Design review of an antibody Fv against ribosomal protein S17

The binder covered a stretch of Acrasis kona ribosomal protein S17 made of strands, adjoining loops and a short helix. The heavy chain lay across a patch of leucine, valine and phenylalanine side chains and reached two acidic residues, while the light chain met a loop bearing lysine, threonine and histidine. All structures and outcomes described here were computed, and none was verified by measurement.

Target sequence: MTNQRTSLIGRTLNILYKNYRGVVEKRRITIMSTFEGKTEYHPTHQQFIKAHYHERNDTRDFAVDDIIQFEFEEE

Starting binder: VH: EVQLVESGGGLVQPGGSLRLSCAASGFRIMIRYMSWVRQAPGKGLEWVSVIDPLGDTSYADSVKGRFTISRHNSKNTLYLQMNSLRAEDTAVYYCARRPKSALVWGQGTTVTVSS VL: DIVMTQSPSFLSASVGDRVTITCRASQGDDDNDVAWYQQKPGKAPKLLIYADSILASGVPSRFSGSGSGTEFTLTISSLQPEDFATYYCQQYESGYPITFGQGTKLEIK

This is the structural model for those sequences.
Amino acid sequence: MTNQRTSLIGRTLNILYKNYRGVVEKRRITIMSTFEGKTEYHPTHQQFIKAHYHERNDTRDFAVDDIIQFEFEEE
Amino acid sequence: EVQLVESGGGLVQPGGSLRLSCAASGFRIMIRYMSWVRQAPGKGLEWVSVIDPLGDTSYADSVKGRFTISRHNSKNTLYLQMNSLRAEDTAVYYCARRPKSALVWGQGTTVTVSS
Amino acid sequence: DIVMTQSPSFLSASVGDRVTITCRASQGDDDNDVAWYQQKPGKAPKLLIYADSILASGVPSRFSGSGSGTEFTLTISSLQPEDFATYYCQQYESGYPITFGQGTKLEIK
């Protein structure tokens, strides 16, 4: 069976993420949107995922180049 | 190691159709902006199409309505469906990924549209 | 869309020369980023410079980039035999369309 899901919006991922200090942690995020641009901690144009960060109950921007791996949450 | 391998090029008559594939390895395309870029013989580079992680697509004016970008996330493969082909679509077609502010390219696949 | 105009379109130079290639954007802001690519016949483009001035990994230090707003420059400080190629600029903007300059062919004199 082909995977026909083409949009990540509303999907929950478990990611292995490297933060701006180089610390690698697992994070549970639900994707809200994507954008290209710059942020305070990422001064060059690059791709971001804006997502709800469940462990902190807030919205954050995750640099795609810093996502080491990810899996969809089962359910 | 990131690799992008294009395939599916060939000789086709005007008005014909062709589907290009790009197999990606070393990263997962589903969270990336993925693009097609082409280069006609002896000419410069021309952006053709992009697909984002949300499935939203965009096309150059020269191909709108004739070309469709798509992907299969579990196969990690990007596609370009080309319909109503014209002689001016003759080019090498590159699959490309956007890392920080630059593109990573495949080696290209050649499409020739000729009677 | 942003039109990128390269100049010159063709350049003849000798080994050891300093070479400058310019790309002008039809419109711009201070956040517009430019990349530069080298392409040899029969090969895919190779990244040289991204984010206006950042040297890509493995690229010789004789290559440099500068500029902001609507004008961007690639400089080769001392031309080597392997630098004879076609050079393209690429601009980024928010959203999907990216655009390329028309190219500058650099040939040996």

Binder residues carry the prefix H: for the heavy chain or L: for the light chain, and residues without a prefix belong to the target. Numbering is sequential along each chain. Each round began from the parent sequence, the best design up to that point.

Round 1. H:P53→T replaced a CDR-H2 proline that rested against L8 and T34 and shared a backbone hydrogen bond with L8. The predicted effect on binding was essentially none, and the parent sequence stayed. Threonine kept T34 and traded L8 for I49, while nearby H:R32 exchanged its D65 salt bridge for bonds to the target backbone. The gains and losses may have cancelled.

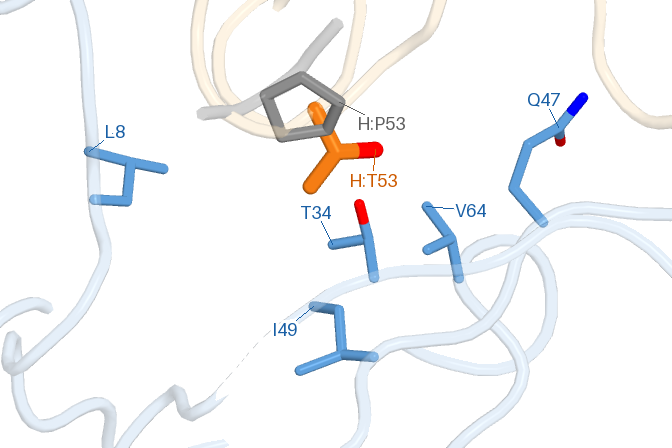
H:P53→T beside L8, T34 and I49, with the old side chain in gray, the new one in orange and target residues in blue. In every panel, a dashed line is a polar contact in that particular model; only those that persist from model to model count as bonds in the text.

Round 2. H:P99→Y changed a CDR-H3 proline that only grazed D65 on the target helix. The binder with this mutation was predicted to outbind the parent sequence and took its place. Tyrosine lay against D65, and H:K100 gained a salt bridge to the same residue. Fuller engagement of this aspartate apparently outweighed contacts lost at S7, T34 and K38.

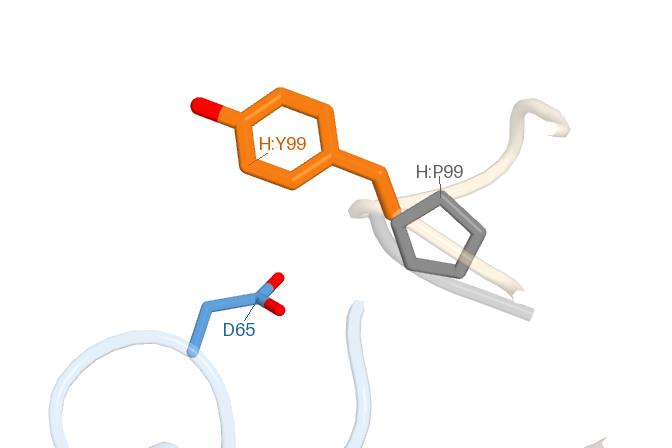
H:P99→Y beside D65.

Round 3. H:K100→T/H:S101→T altered two CDR-H3 neighbours. The lysine had touched Q46 and held D65 through a salt bridge and a backbone hydrogen bond, while the serine had paired backbone to backbone with H45. When the binder carried both threonines, its predicted affinity fell steeply, and they were dropped. No reliable bound structure emerged. Lost charge or branched side chains distorting the loop could have been responsible, but neither mutation was isolated.

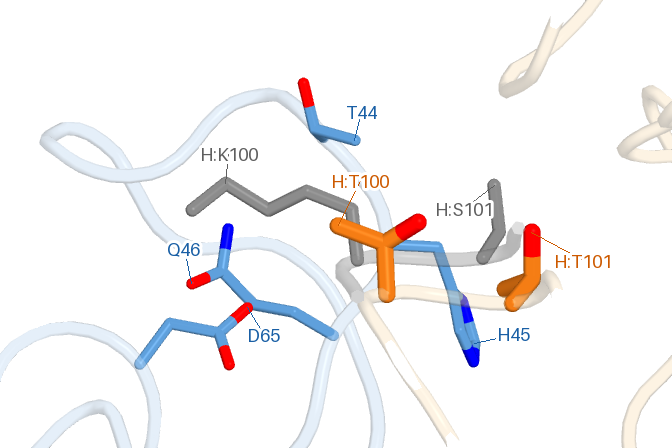
H:K100→T/H:S101→T with H45, Q46 and D65.

Round 4. H:K100→R/L:I54→N changed the same lysine at Q46 and D65, along with a CDR-L2 isoleucine that brushed T44. Under this pair, modelled affinity moved downward, so the parent sequence stood. Arginine preserved the lysine's interactions and added a hydrogen bond to Q46, and asparagine remained at the fringe of T44. These contacts did not explain the decline or show which mutation caused it.

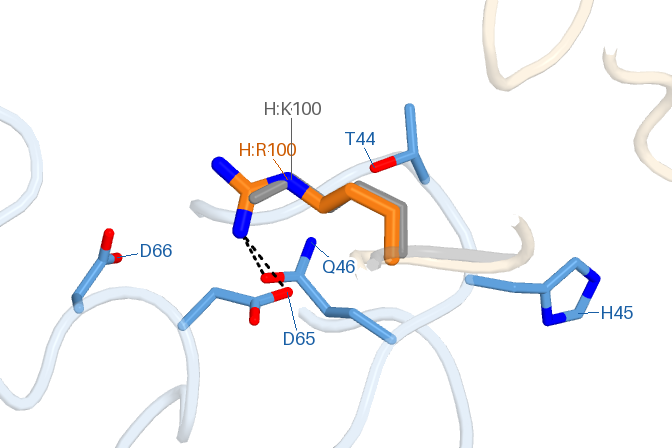
H:K100→R near Q46 and D65.

Round 5. H:M30→I replaced a CDR-H1 methionine lying among L8, F70 and F72. Following this mutation, the binder was predicted to bind more strongly, and the isoleucine was carried forward. It touched the same residues, so new partners did not account for the gain. A branched, less flexible side chain may have filled this hydrophobic patch while giving up less freedom of motion.

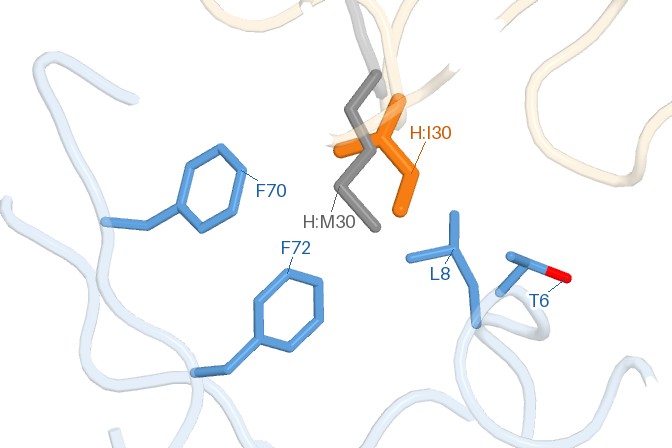
H:M30→I among L8, F70 and F72.

Round 6. H:Y99→W exchanged the CDR-H3 tyrosine resting on D65 for a larger aromatic residue. The direction of predicted binding was downward, and tyrosine was retained. Tryptophan still met D65, but the H:Y33 backbone bond to Q47 and a salt bridge between L:D31 and K38 disappeared. The wider ring may have shifted how the Fv sat on the target.

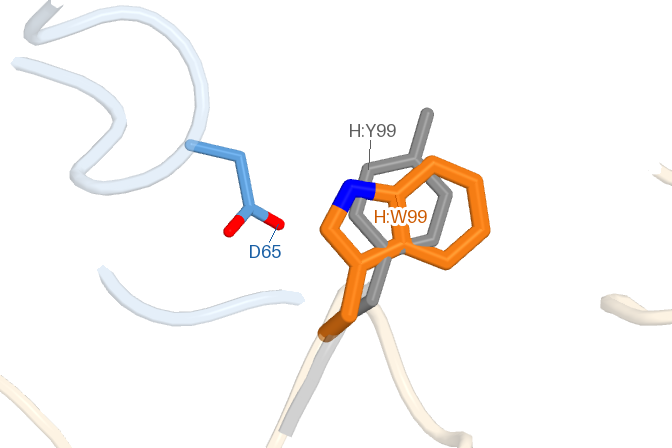
H:Y99→W beside D65.

Round 7. H:P53→F replaced the CDR-H2 proline, which by then only skimmed L8, T34 and Q47. The binder with phenylalanine was predicted to underperform the parent sequence by a wide margin and was set aside. The ring pressed against L8, T34 and the target's I31, while the binder's H:I31 lost its hold on L8. A bulky, rigid group here probably crowded the neighbouring CDR-H1 packing.

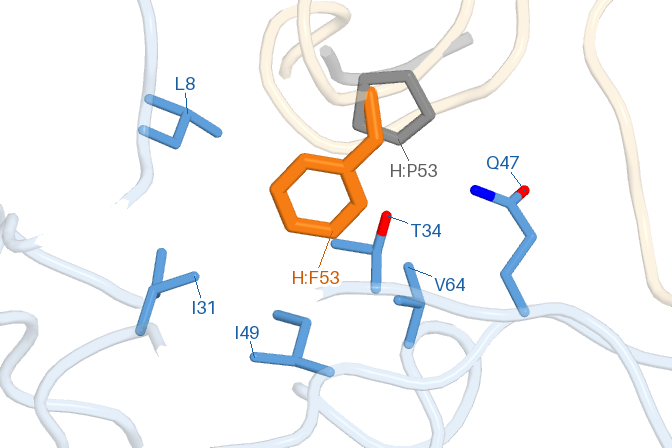
H:P53→F with target residues L8, I31 and T34.

Round 8. L:Y92→R changed a CDR-L3 tyrosine that lay against E36 and H45 and hydrogen-bonded to E36. With arginine in place, computed affinity fell, and the mutation was not kept. Arginine touched H45 and hydrogen-bonded to it, but lost E36 despite their opposite charges. The aromatic ring seemed better shaped to span both target residues.

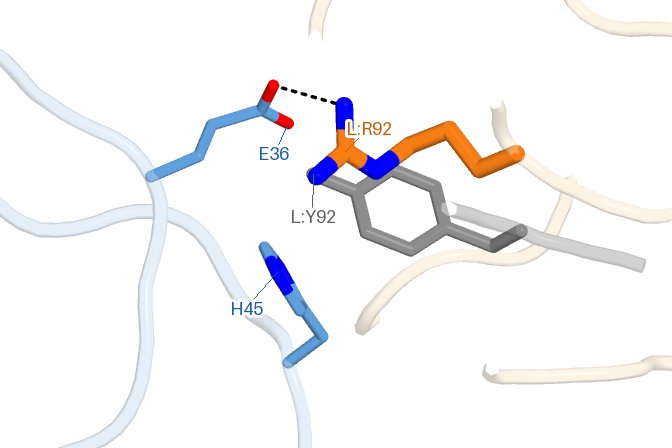
L:Y92→R beside E36 and H45.

Round 9. H:R32→Y/H:G55→E replaced a CDR-H1 arginine that touched V64 and formed a salt bridge with D65, and a CDR-H2 glycine with no lasting target contact. Under these mutations, predicted affinity moved upward, and both entered the parent sequence. Tyrosine kept the V64 contact, H:R97 took over the salt bridge to D65, and glutamate just reached T6. An aromatic face may have suited the valine while another arginine supplied the charge, though neither mutation could be credited alone.

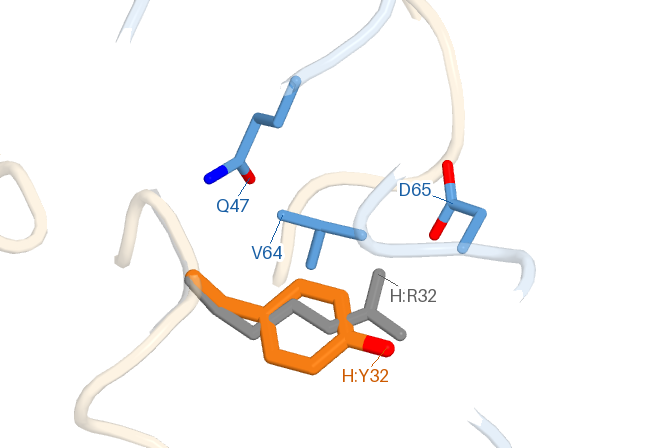
H:R32→Y near Q47, V64 and D65.

Round 10. H:L54→D changed the CDR-H2 leucine that leaned on I9. Following the mutation, the binder was expected to bind more weakly, so leucine stayed. Aspartate formed a hydrogen bond to T34 and gave up I9. That bond probably could not repay the lost hydrophobic contact and the cost of drawing a charged group out of water.

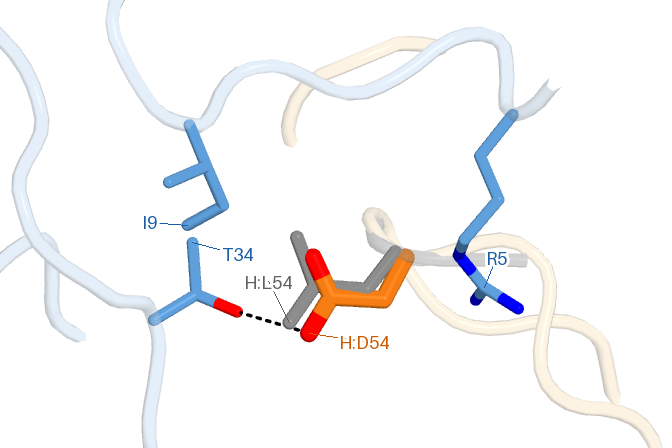
H:L54→D near I9 and T34.

Round 11. H:P53→E placed an acid where the CDR-H2 proline made glancing contact with L8, T34 and Q47. Predicted binding went down, and the parent sequence was unchanged. Glutamate settled against L8 and T34 and hydrogen-bonded to the latter, but H:I31 lost contact with I49. As with phenylalanine, a larger residue seemed to gain its contacts at the expense of H:I31.

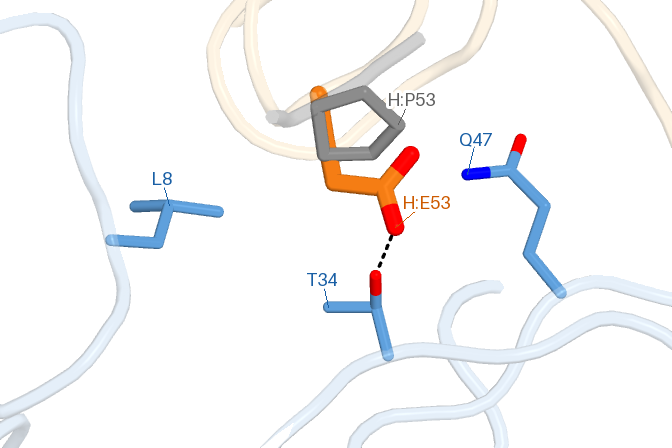
H:P53→E with L8, T34 and Q47.

Round 12. L:D33→L replaced a CDR-L1 aspartate that sat against H45. The binder with leucine fell far short of the parent sequence in predicted binding and was discarded. Leucine still touched H45, but the L:D31 backbone bond to H45 and the L:A51 contact with T44 were lost. The aspartate likely helped seat the light chain on this loop in a way that a nonpolar side chain could not.

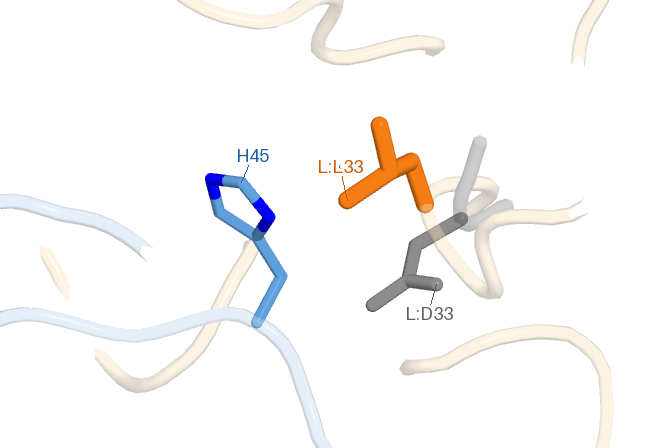
L:D33→L beside H45.

Round 13. L:Y92→T changed the CDR-L3 tyrosine spanning E36 and H45. Once the binder carried threonine, its modelled affinity dropped sharply, and tyrosine remained. The short side chain lost E36 and scarcely reached H45. New heavy-chain contacts with L8 and F70 did not compensate, and H:I31 lost I49. Together with the arginine result, this suggested that the position needed both reach and a broad ring.

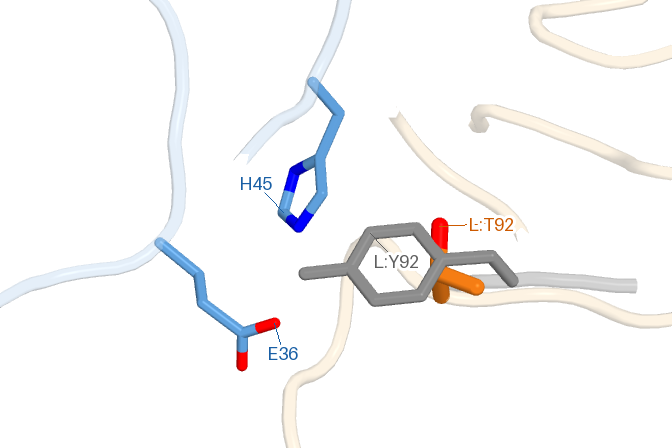
L:Y92→T beside E36 and H45.

Round 14. L:D31→S replaced a CDR-L1 aspartate that formed a salt bridge with K38 and a backbone hydrogen bond to H45. Under this mutation, predicted affinity hardly moved, and the parent sequence was kept. Serine lost both interactions and only brushed H45, while H:I31 slipped off L8. The contacts did not explain this tolerance, although salt bridges exposed to water often contribute little.

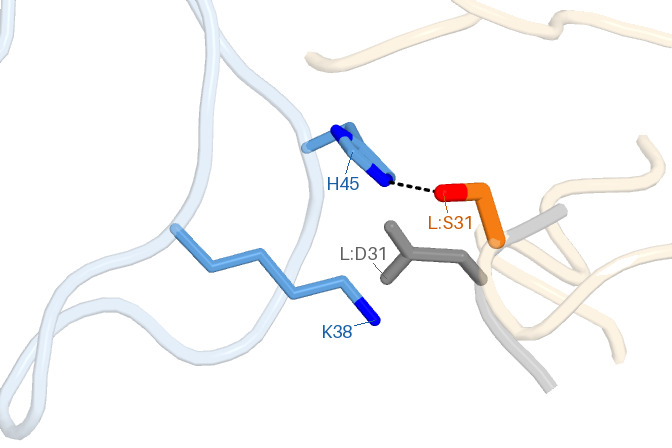
L:D31→S near K38 and H45.

Round 15. H:I30→A changed the CDR-H1 isoleucine seated against L8, F70 and F72. Following this mutation, the binder was predicted to bind far more weakly, and isoleucine was retained. Alanine made only faint contact with all three. Its single methyl group probably left unfilled the hydrophobic space that methionine and isoleucine had both occupied.

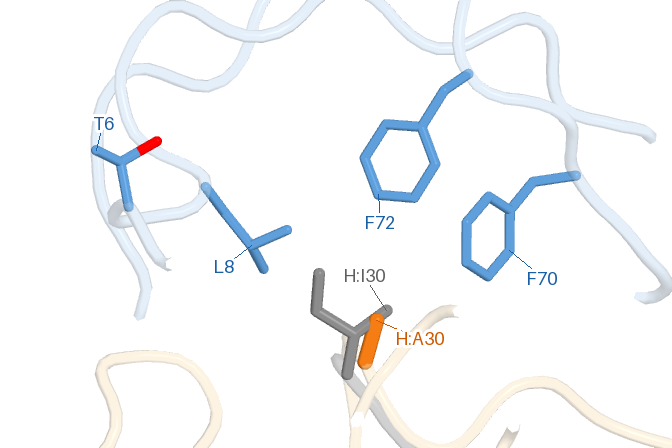
H:I30→A among L8, F70 and F72.

Round 16. H:Y33→A/H:L54→D altered a CDR-H1 tyrosine that touched and hydrogen-bonded to E36 and Q47, together with the CDR-H2 leucine on I9. The computed direction of binding was downward, and neither mutation was kept. Alanine retained only the backbone bond to Q47, and aspartate again traded I9 for T34. H:I31 also lost its bond to Q47, and L:Y92 lost E36. Because H:L54→D alone had already lowered predicted affinity, the cost of removing the ring remained unclear.

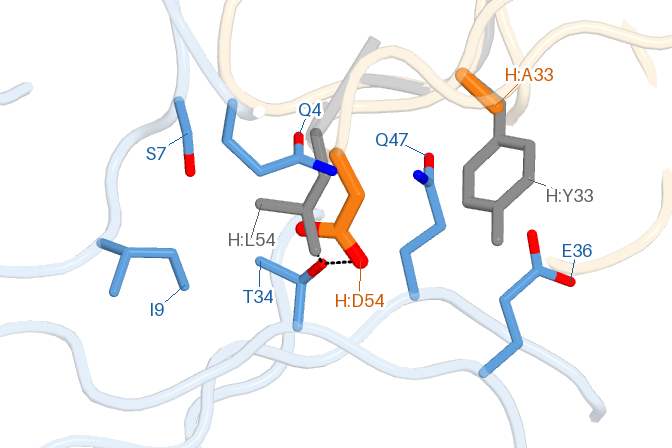
H:Y33→A/H:L54→D with I9, T34, E36 and Q47.

Round 17. L:A51→T replaced a CDR-L2 alanine resting on T44. The binder with threonine roughly matched the parent sequence in predicted binding, and alanine stayed. Threonine made the same contact and added no hydrogen bond. The site appeared to have room for a slightly larger side chain without rewarding it.

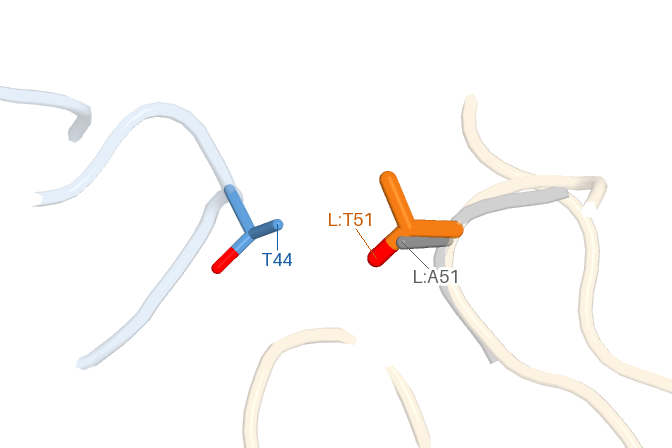
L:A51→T beside T44.

Round 18. H:P53→M/L:D33→T changed the CDR-H2 proline at the edge of L8, T34 and Q47, and the CDR-L1 aspartate against H45. When the binder carried both, its expected affinity fell, and the pair was dropped. Methionine reached L8, T34, I49 and V64, threonine kept H45, and other residues gained contacts with F70, K38 and T44. However, H:I31 lost I49, L:D31 lost its backbone bond to H45, and L:A51 lost T44. These losses echoed rounds 11 and 12, so either mutation could have contributed.

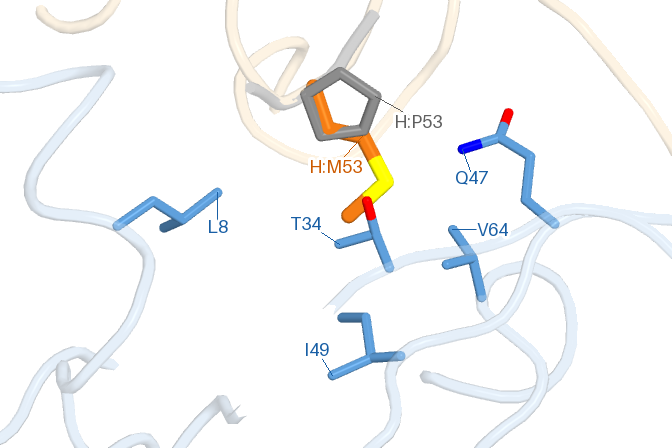
H:P53→M with L8, T34, I49 and V64.

The best design was the one reached in round 9, carrying H:M30→I/H:R32→Y/H:G55→E/H:P99→Y with an unchanged light chain. It was predicted to bind far better than the starting binder, and its interface was modelled with confidence.

Final binder: VH: EVQLVESGGGLVQPGGSLRLSCAASGFRIIIYYMSWVRQAPGKGLEWVSVIDPLEDTSYADSVKGRFTISRHNSKNTLYLQMNSLRAEDTAVYYCARRYKSALVWGQGTTVTVSS VL: DIVMTQSPSFLSASVGDRVTITCRASQGDDDNDVAWYQQKPGKAPKLLIYADSILASGVPSRFSGSGSGTEFTLTISSLQPEDFATYYCQQYESGYPITFGQGTKLEIK

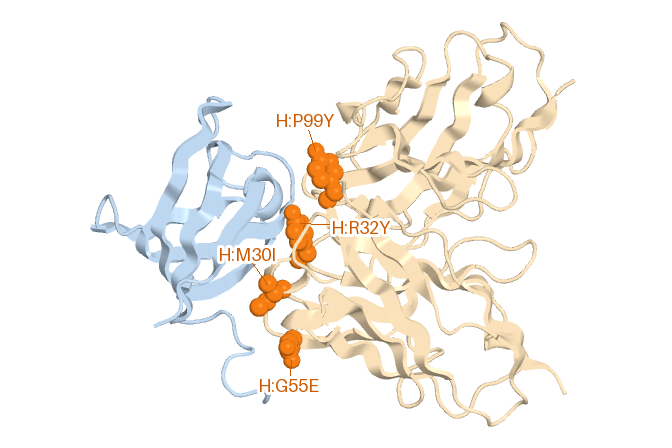
The whole final complex, with the target in pale blue, the binder in pale orange and the side chains that differ from the start as orange spheres.

On the target's hydrophobic patch, the predictions favored substantial aliphatic side chains. Isoleucine was the best residue tried at H:30 against L8, F70 and F72, and leucine was preferred to aspartate at H:54 against I9. H:I31, never itself mutated, spanned L8, I49, V64, I67 and F70. Nearby, H:53 did best as a compact proline or threonine, and every design with a larger residue there fared worse despite added contacts.

Around the helix, the predictions favored tyrosine over proline or tryptophan at H:99, with H:R97 and H:K100 also engaging D65. Tyrosine at H:32 against V64 was supported only in combination with H:E55. At E36 and H45, the favored arrangement kept tyrosine at L:92 and aspartate at L:33, alongside H:Y33, the H:R98 salt bridge and the H:S101 backbone bond, whereas L:31 and L:51 each tolerated a small polar substitute. The predictions argued against trimming H:30 to alanine, crowding H:53, placing an acid at H:54, removing the L:92 ring, making L:33 hydrophobic, or converting H:100 and H:101 together to threonine.